The target is a helix-turn-helix DNA binding domain protein.

Target sequence: MTTATEPKDHGVFVKTTESKRGRWLSPNGLNGLRIHALRYTEADAHRVAKSIIDDPRNRQVRGAEARPLR

Starting nanobody, numbered sequentially along the chain: QVQLVESGGGLVQAGGSLTLSCVASGRTLSVNSEGWFRQAPGKEREFVAAISLIDGSTNYADSVKGRFTISRDDAKNTVYLQMNSLKPEETAVYYCAASHGVEPPTRAEDYNYWGQGTQVTVSS

Computed backbone of the complex, before any changes:
């Protein structure tokens, strides 16, 4: 009955003190190229973005948000 | 970049208990789950347990349900595996692993970072 078919069509876009434009959360850190972004469902991307913002150890982070990858 | 260091392995008699620890260092923004795998000599690495660092949800291999408990202490960047009622066939090297997935994966190929392993030996 239940299927896990939600599309993984969102990434997490992170702005830092050294990158005003922001970059994509990627396997080895932040990358400017969308093609390298880790892919999440929309709901998971929001949860990951919130986790990044809420962690005080992420001192360089100024913002993080879920964004569509289309 | 992320380093995982296991500890707590050793020799224990069958029916005994042992707690493994996995300390993460060199933090990356993209780790969202941590898990434990084990590998006995001549066998493939096998899933044991995993926990989401986002919401605390867990997955366990059927062979360990009710006897093993995975937990975490975010302040110490540490994940624990409490192993009770140990059996001789659970003798193996136990590995900590970390993944980008929010839902804790159960397949080794879905884990991106691995520790060096800690030996657990369960004697009769």
């Amino acid at each position: 009955m239940t299927t896990a078919t939600e599309p993984k069509d969102h990434g997490v876009f992170v702005k830092t003190t050294e990158s005003k434009r922001g970059r994509w959360l990627s396997p080895n850190g932040l990358n400017g190229l969308r093609i390298h972004a880790l892919r999440y469902t929309e709901a998971d991307a929001h949860r990951v973005a919130k986790s990044i913002i809420d962690d005080p150890r992420n001192r360089q982070v100024r913002g993080a948000e879920a964004r569509p990858l289309r | 970049q992320v380093q995982l260091v296991e500890s707590g392995g050793g020799l224990v008699q069958a029916g005994g208990s042992l707690t493994l620890s996995c300390v993460a260092s060199g933090r990356t923004l993209s780790v969202n789950s941590e898990g434990w795998f084990r590998q006995a000599p001549g066998k493939e690495r096998e899933f044991v347990a995993a926990i989401s660092l986002i919401d605390g949800s867990t997955n366990y291999a059927d062979s360990v349900k009710g006897r093993f408990t995975i937990s975490r202490d975010d302040a110490k960047n540490t994940v624990y595996l409490q192993m009770n009622s140990l059996k001789p066939e659970e003798t193996a090297v136990y590995y900590c692993a970390a993944s980008h997935g929010v839902e804790p994966p159960t397949r080794a190929e879905d884990y991106n970072y691995w520790g060096q392993g800690t030996q657990v030996t369960v004697s009769s």

All structures and outcomes described here are computed predictions, and none is an experimental measurement.

After N32P, the binder shows a predicted loss in affinity relative to the starting design, which is kept. Asn32 in CDR1 hydrogen-bonds to the target's Tyr40, whereas the proline variant has no reliable placement. Proline cannot donate a hydrogen bond and restricts the backbone, so it may distort the loop.

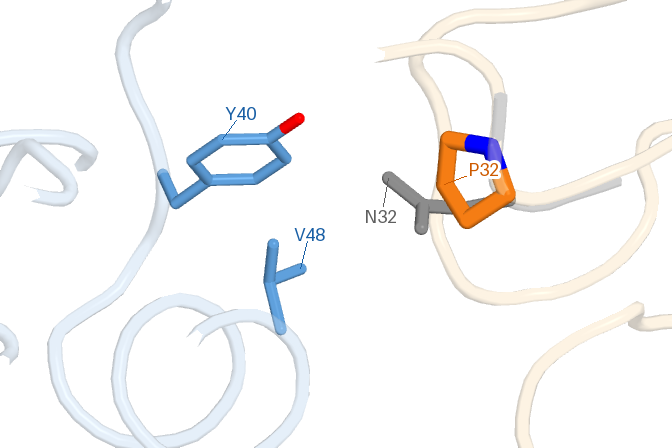
N32P near the target's Tyr40 and Val48, with the old side chain gray, the new one orange and target residues blue. These views use one predicted model apiece and draw its polar contacts as dashes; the description keeps to bonds found in a majority of the models.

For N32F/H100F, predicted binding is sharply down, and the model cannot place the binder with confidence. Besides Asn32, this step replaces His100 in CDR3, which rests against the target's Pro27 and Leu38 and makes a backbone hydrogen bond to Tyr40. Either phenyl ring could be the poor fit.

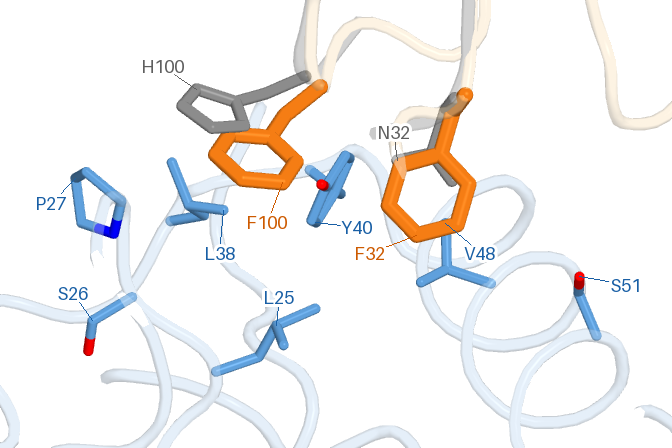
N32F/H100F overlaid on the earlier pose, near the target's Pro27, Leu38, Tyr40 and Val48.

S30R/Y113R makes predicted binding much weaker and leaves the binding mode uncertain. Ser30 in CDR1 lies against the target's Leu25, and Tyr113 in CDR3 hydrogen-bonds to the backbone of the target's Pro27. Long, charged arginines may suit this largely nonpolar patch poorly, although their separate effects are unknown.

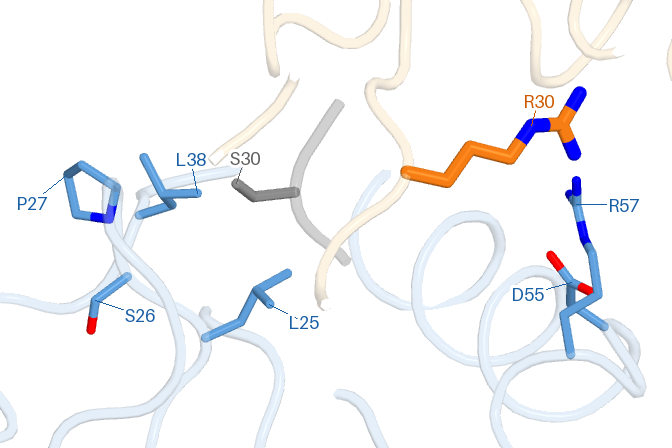
S30R overlaid on the earlier pose, near the target's Leu25, Ser26 and Pro27.

When I54P/G101Q is introduced, the modelled complex is tighter, and this becomes the best design so far. Ile54 in CDR2 touches the target's Arg47, while proline reaches both Arg47 and Ser51 on the same helix. The binder's Asn32 also gains contact with the target's Val48. Position 101 in CDR3 has no lasting contact as glycine or glutamine. A closer fit to the helix is plausible, but neither mutation is tested alone.

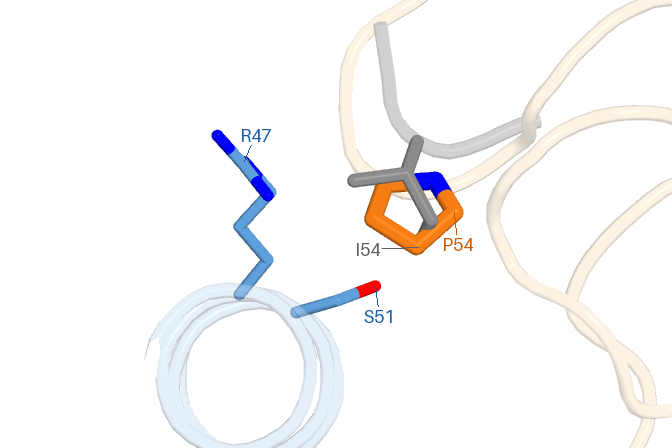
I54P beside the target's Arg47 and Ser51.

According to the model, S30K/E103T likely diminishes binding greatly, and no dependable pose emerges. Lysine again puts a long, positive side chain where the binder's Ser30 meets the target's Leu25. Glu103 in CDR3 has no persistent target contact, but its replacement could still contribute.

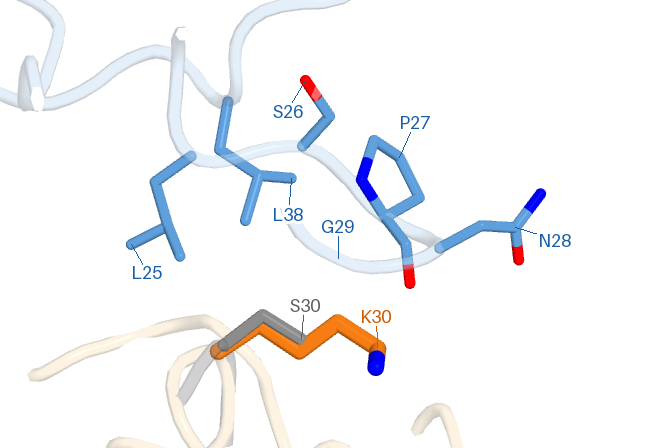
S30K near the target's Leu25, Ser26 and Pro27.

Bearing N32M/H100W, the binder is predicted to bind less strongly than the best design so far. Met32 keeps the contact with the target's Val48 but gives up the hydrogen bond to Tyr40. Trp100 retains the histidine's contacts and adds the target's Leu25 and a hydrogen bond to the Pro27 backbone. Meanwhile, the binder's Ser30 leaves Leu25 to hydrogen-bond with the target's Asp55 and Arg57, and the binder's Pro54 loses Arg47. The bulky indole may win its contacts by shifting its neighbours.

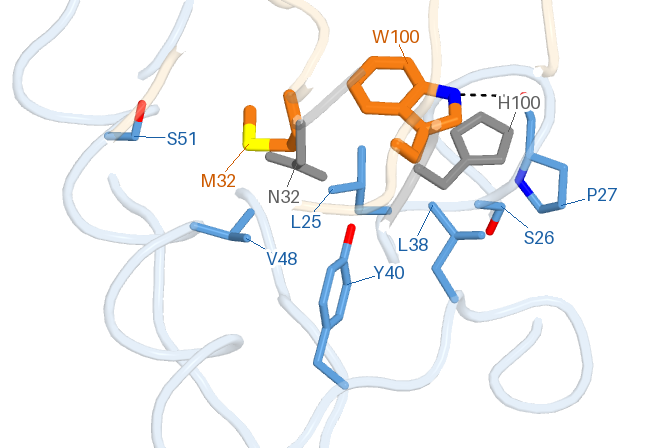
N32M/H100W near the target's Leu25, Pro27, Leu38, Tyr40 and Val48.

After R27L/L29F, both in CDR1, the binder shows a computed loss in affinity. Leu27 lies against the target's Asn28 and Gly29, replacing the arginine's hydrogen bond to the Asn28 backbone. Phe29 trades the leucine's contact with the target's Ile52 for Leu25, Leu30, Asn58 and Val61. The wider contact may not make up for the lost hydrogen bond or the departure from Ile52.

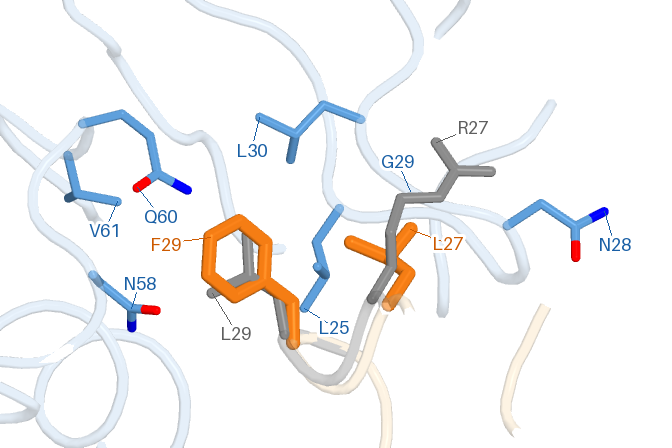
R27L/L29F near the target's Leu25, Asn28, Gly29, Leu30, Asn58 and Val61.

For H100K, predicted binding is far down, with no trustworthy placement on the target. This mutation stands alone, so it shows that the choice at binder position 100 matters. A flexible, charged lysine probably cannot reproduce the fit of the compact histidine ring against the target's Pro27 and Leu38.

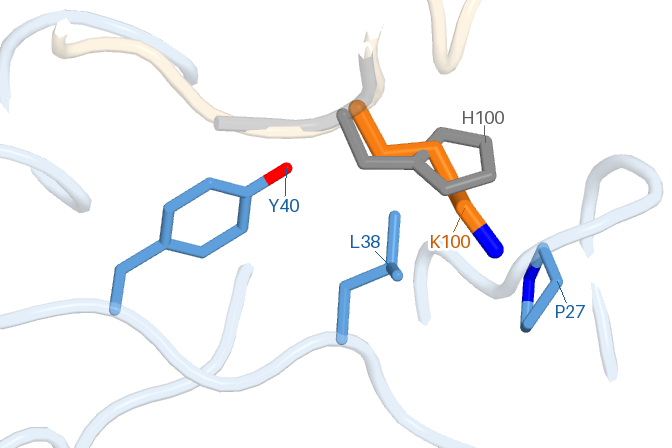
H100K near the target's Pro27, Leu38 and Tyr40.

L29D makes modelled binding much weaker, and the pose becomes uncertain. The binder's Leu29 sits against the target's Ile52, and burying a carboxylate beside that hydrocarbon side chain would likely be costly.

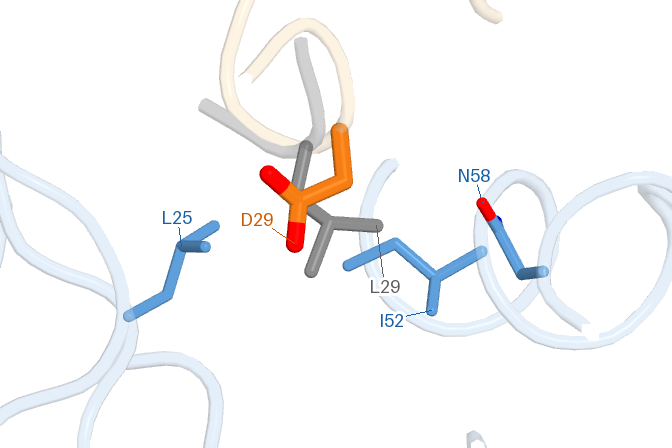
L29D overlaid on the earlier pose, near the target's Leu25, Ile52 and Asn58.

When L29S is introduced, the predicted complex is far weaker and again has no well-defined arrangement. Serine is neutral, so charge alone cannot explain the sensitivity of this position. It is probably too small and polar to cover the target's Ile52.

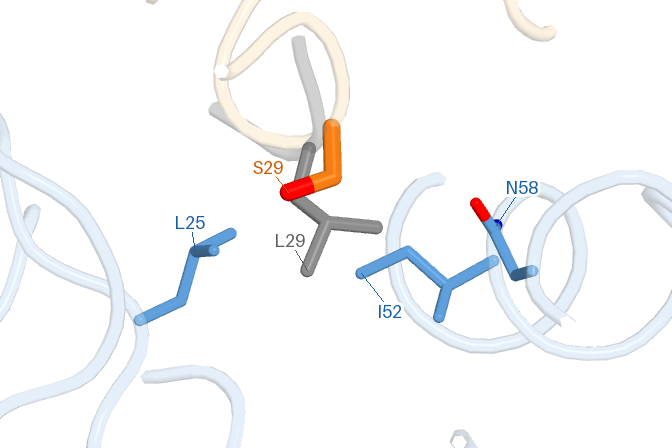
L29S overlaid on the earlier pose, near the target's Leu25, Ile52 and Asn58.

The model indicates that L29N likely diminishes binding severely, and it offers no reliable pose. Asparagine is close to leucine in shape but ends in a polar amide. Together with aspartate and serine, it suggests that the surface around the target's Ile52 needs a hydrophobic partner.

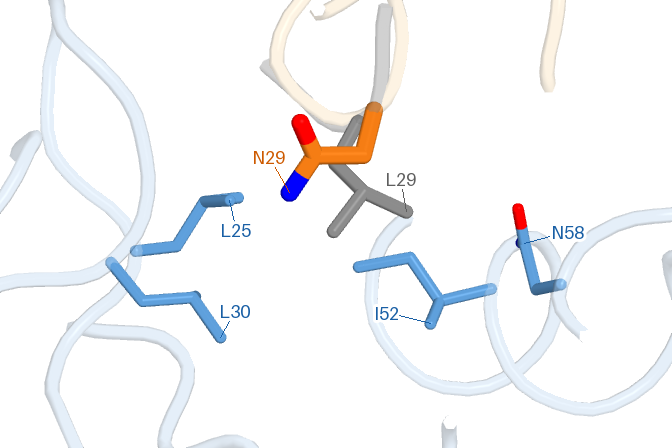
L29N overlaid on the earlier pose, near the target's Leu25, Leu30, Ile52 and Asn58.

Bearing S33T, the binder is predicted to bind more strongly, and this becomes the best design so far. Neither serine nor threonine at this CDR1 position touches the target consistently, so the contacts do not explain the gain. The branched side chain might help hold the loop in shape.

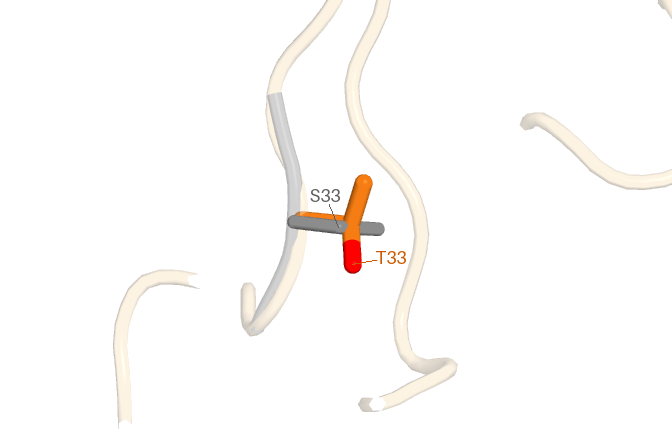
S33T, with no target residue close enough to be drawn.

After N32M/D55T, the binder shows a predicted gain in affinity, and both mutations are carried forward. Met32 again keeps the target's Val48 and drops the Tyr40 hydrogen bond, which is evidently dispensable here. Asp55 in CDR2 forms a salt bridge with the target's Arg47 in the starting design but by now only grazes it, whereas threonine rests against it. The binder's Leu29 gains contact with the target's Leu25, while framework Arg72 comes near the like-charged target Arg57. Better nonpolar packing may account for the gain, which cannot be assigned to either mutation. The contrast with N32M/H100W casts suspicion on the tryptophan, although the backgrounds differ.

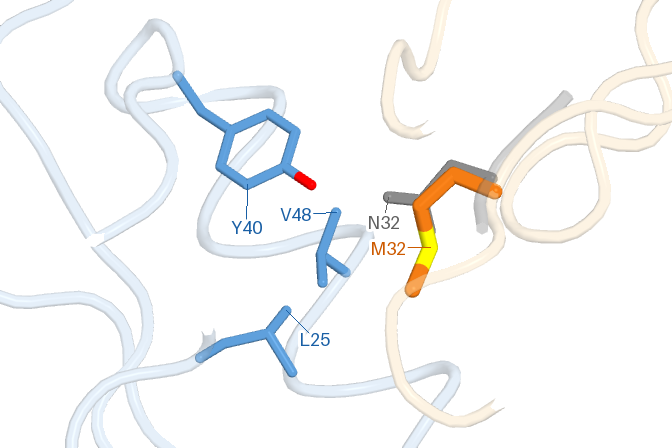
N32M near the target's Leu25, Tyr40 and Val48.

For L29E/P54F, computed binding is steeply down, and the binder's position is unresolved. Its Leu29 now contacts the target's Leu25, Leu30 and Ile52, a hydrophobic cluster poorly suited to glutamate. Phenylalanine may also be too large where the binder's Pro54 meets the target's Arg47 and Ser51.

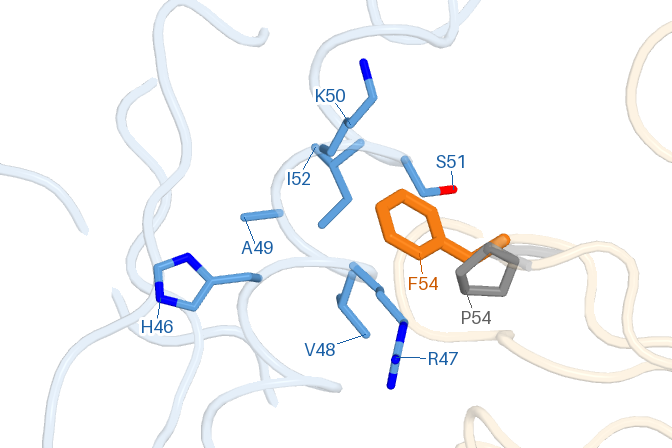
P54F overlaid on the earlier pose, near the target's Arg47, Val48 and Ser51.

L29W/V102R makes predicted binding much weaker, with no convincing pose. Tryptophan is hydrophobic but may overfill the space occupied by the binder's Leu29. Val102 in CDR3 lies against the target's Tyr40 and Asp44, and although arginine could in principle pair with that aspartate, no benefit is apparent in this combination.

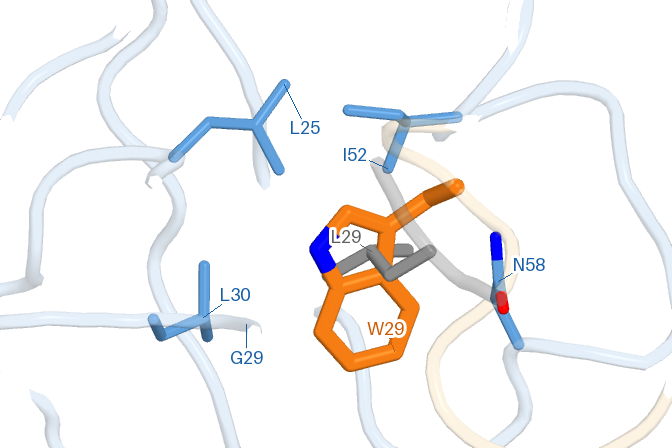
L29W near the target's Leu25, Leu30 and Ile52.

When V102Y/Y113T is introduced, the modelled complex is far weaker. Tyr102 keeps the target's Asp44 but leaves Tyr40 for Arg47 and Val48, and the binder's Pro54 and Thr55 both lose Arg47. Thr113 makes no stable contact, so the hydrogen bond to the target's Pro27 backbone disappears. The new tyrosine may displace CDR2, while threonine is probably too short to reach the target.

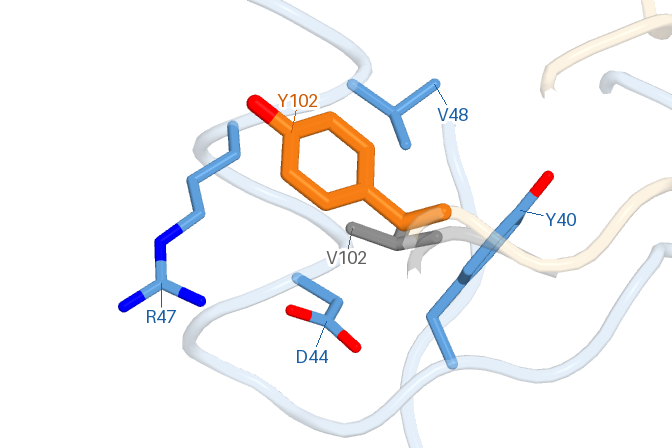
V102Y near the target's Tyr40, Asp44, Arg47 and Val48.

According to the model, S30I/P54L likely diminishes binding greatly. Ile30 still touches the target's Leu25 but lacks the hydroxyl of Ser30, and the hydrogen bonds that serine now makes to the Ser26 and Pro27 backbone are lost. Leu54 keeps the target's Arg47 and Ser51 and adds Val48. Elsewhere, the binder's Leu29 loses the target's Leu30, framework Asn77 no longer lies against the target's Arg57, and the binder's Arg72 moves away from it. The larger side chains may unseat the binder.

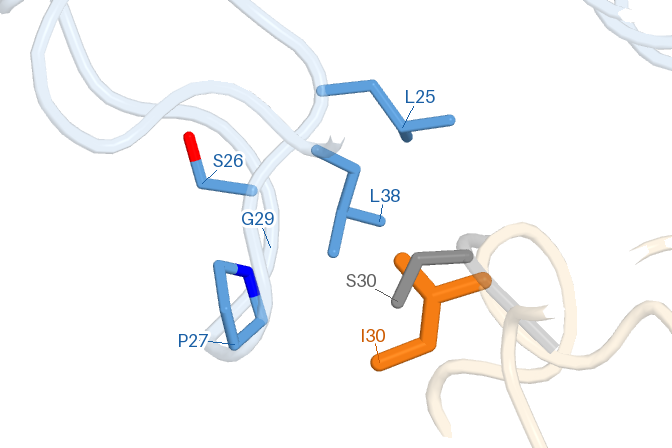
S30I near the target's Leu25, Ser26 and Pro27.

The best design overall carries N32M/S33T/I54P/D55T/G101Q. It is predicted to bind far better than the starting nanobody, and its interface is modelled with confidence.

Final sequence: QVQLVESGGGLVQAGGSLTLSCVASGRTLSVMTEGWFRQAPGKEREFVAAISLPTGSTNYADSVKGRFTISRDDAKNTVYLQMNSLKPEETAVYYCAASHQVEPPTRAEDYNYWGQGTQVTVSS

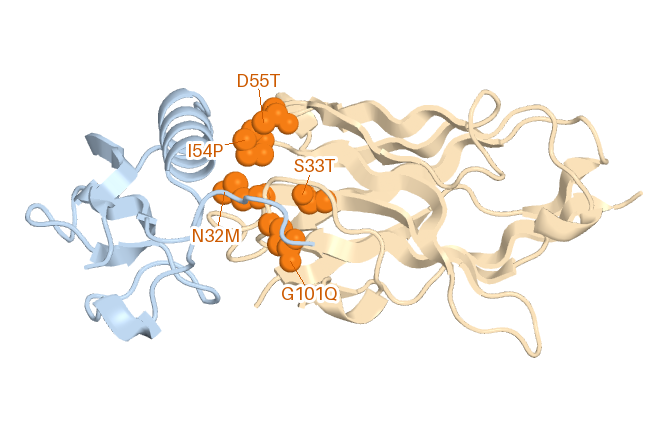
The final complex, with the target pale blue, the binder pale orange and the side chains that differ from the start as orange spheres.

The predictions favor a binder that covers this target's nonpolar patches with moderately sized side chains and hydrogen-bonds to its backbone. The clearest preference is for leucine at binder position 29, against the target's Leu25, Leu30 and Ile52. Polar or acidic replacements fare very badly there, and the aromatic ones, tested only in pairs, bring no gain. His100 supplies a compact ring against the target's Pro27 and Leu38, with a backbone hydrogen bond to Tyr40, and lysine is a poor substitute.

Evidence from paired mutations favors a small hydroxyl side chain at binder position 30 and tyrosine at 113, both bonding to the target backbone around Pro27. Along the target helix, it favors the binder's Met32 against Val48, compact Pro54 and Thr55 against Arg47, and Val102 against Asp44 and the nearby Tyr40. Threonine is preferred to serine at binder position 33 despite making no steady contact. Framework Asp74 and Asn77 hydrogen-bond to the target's Arg57, but are untested.

The predictions argue against proline at binder position 32, charge at 29 or 100, and combinations that enlarge 30, 54, 100 or 102. A larger residue can reach more of the target while the design as a whole loses predicted affinity.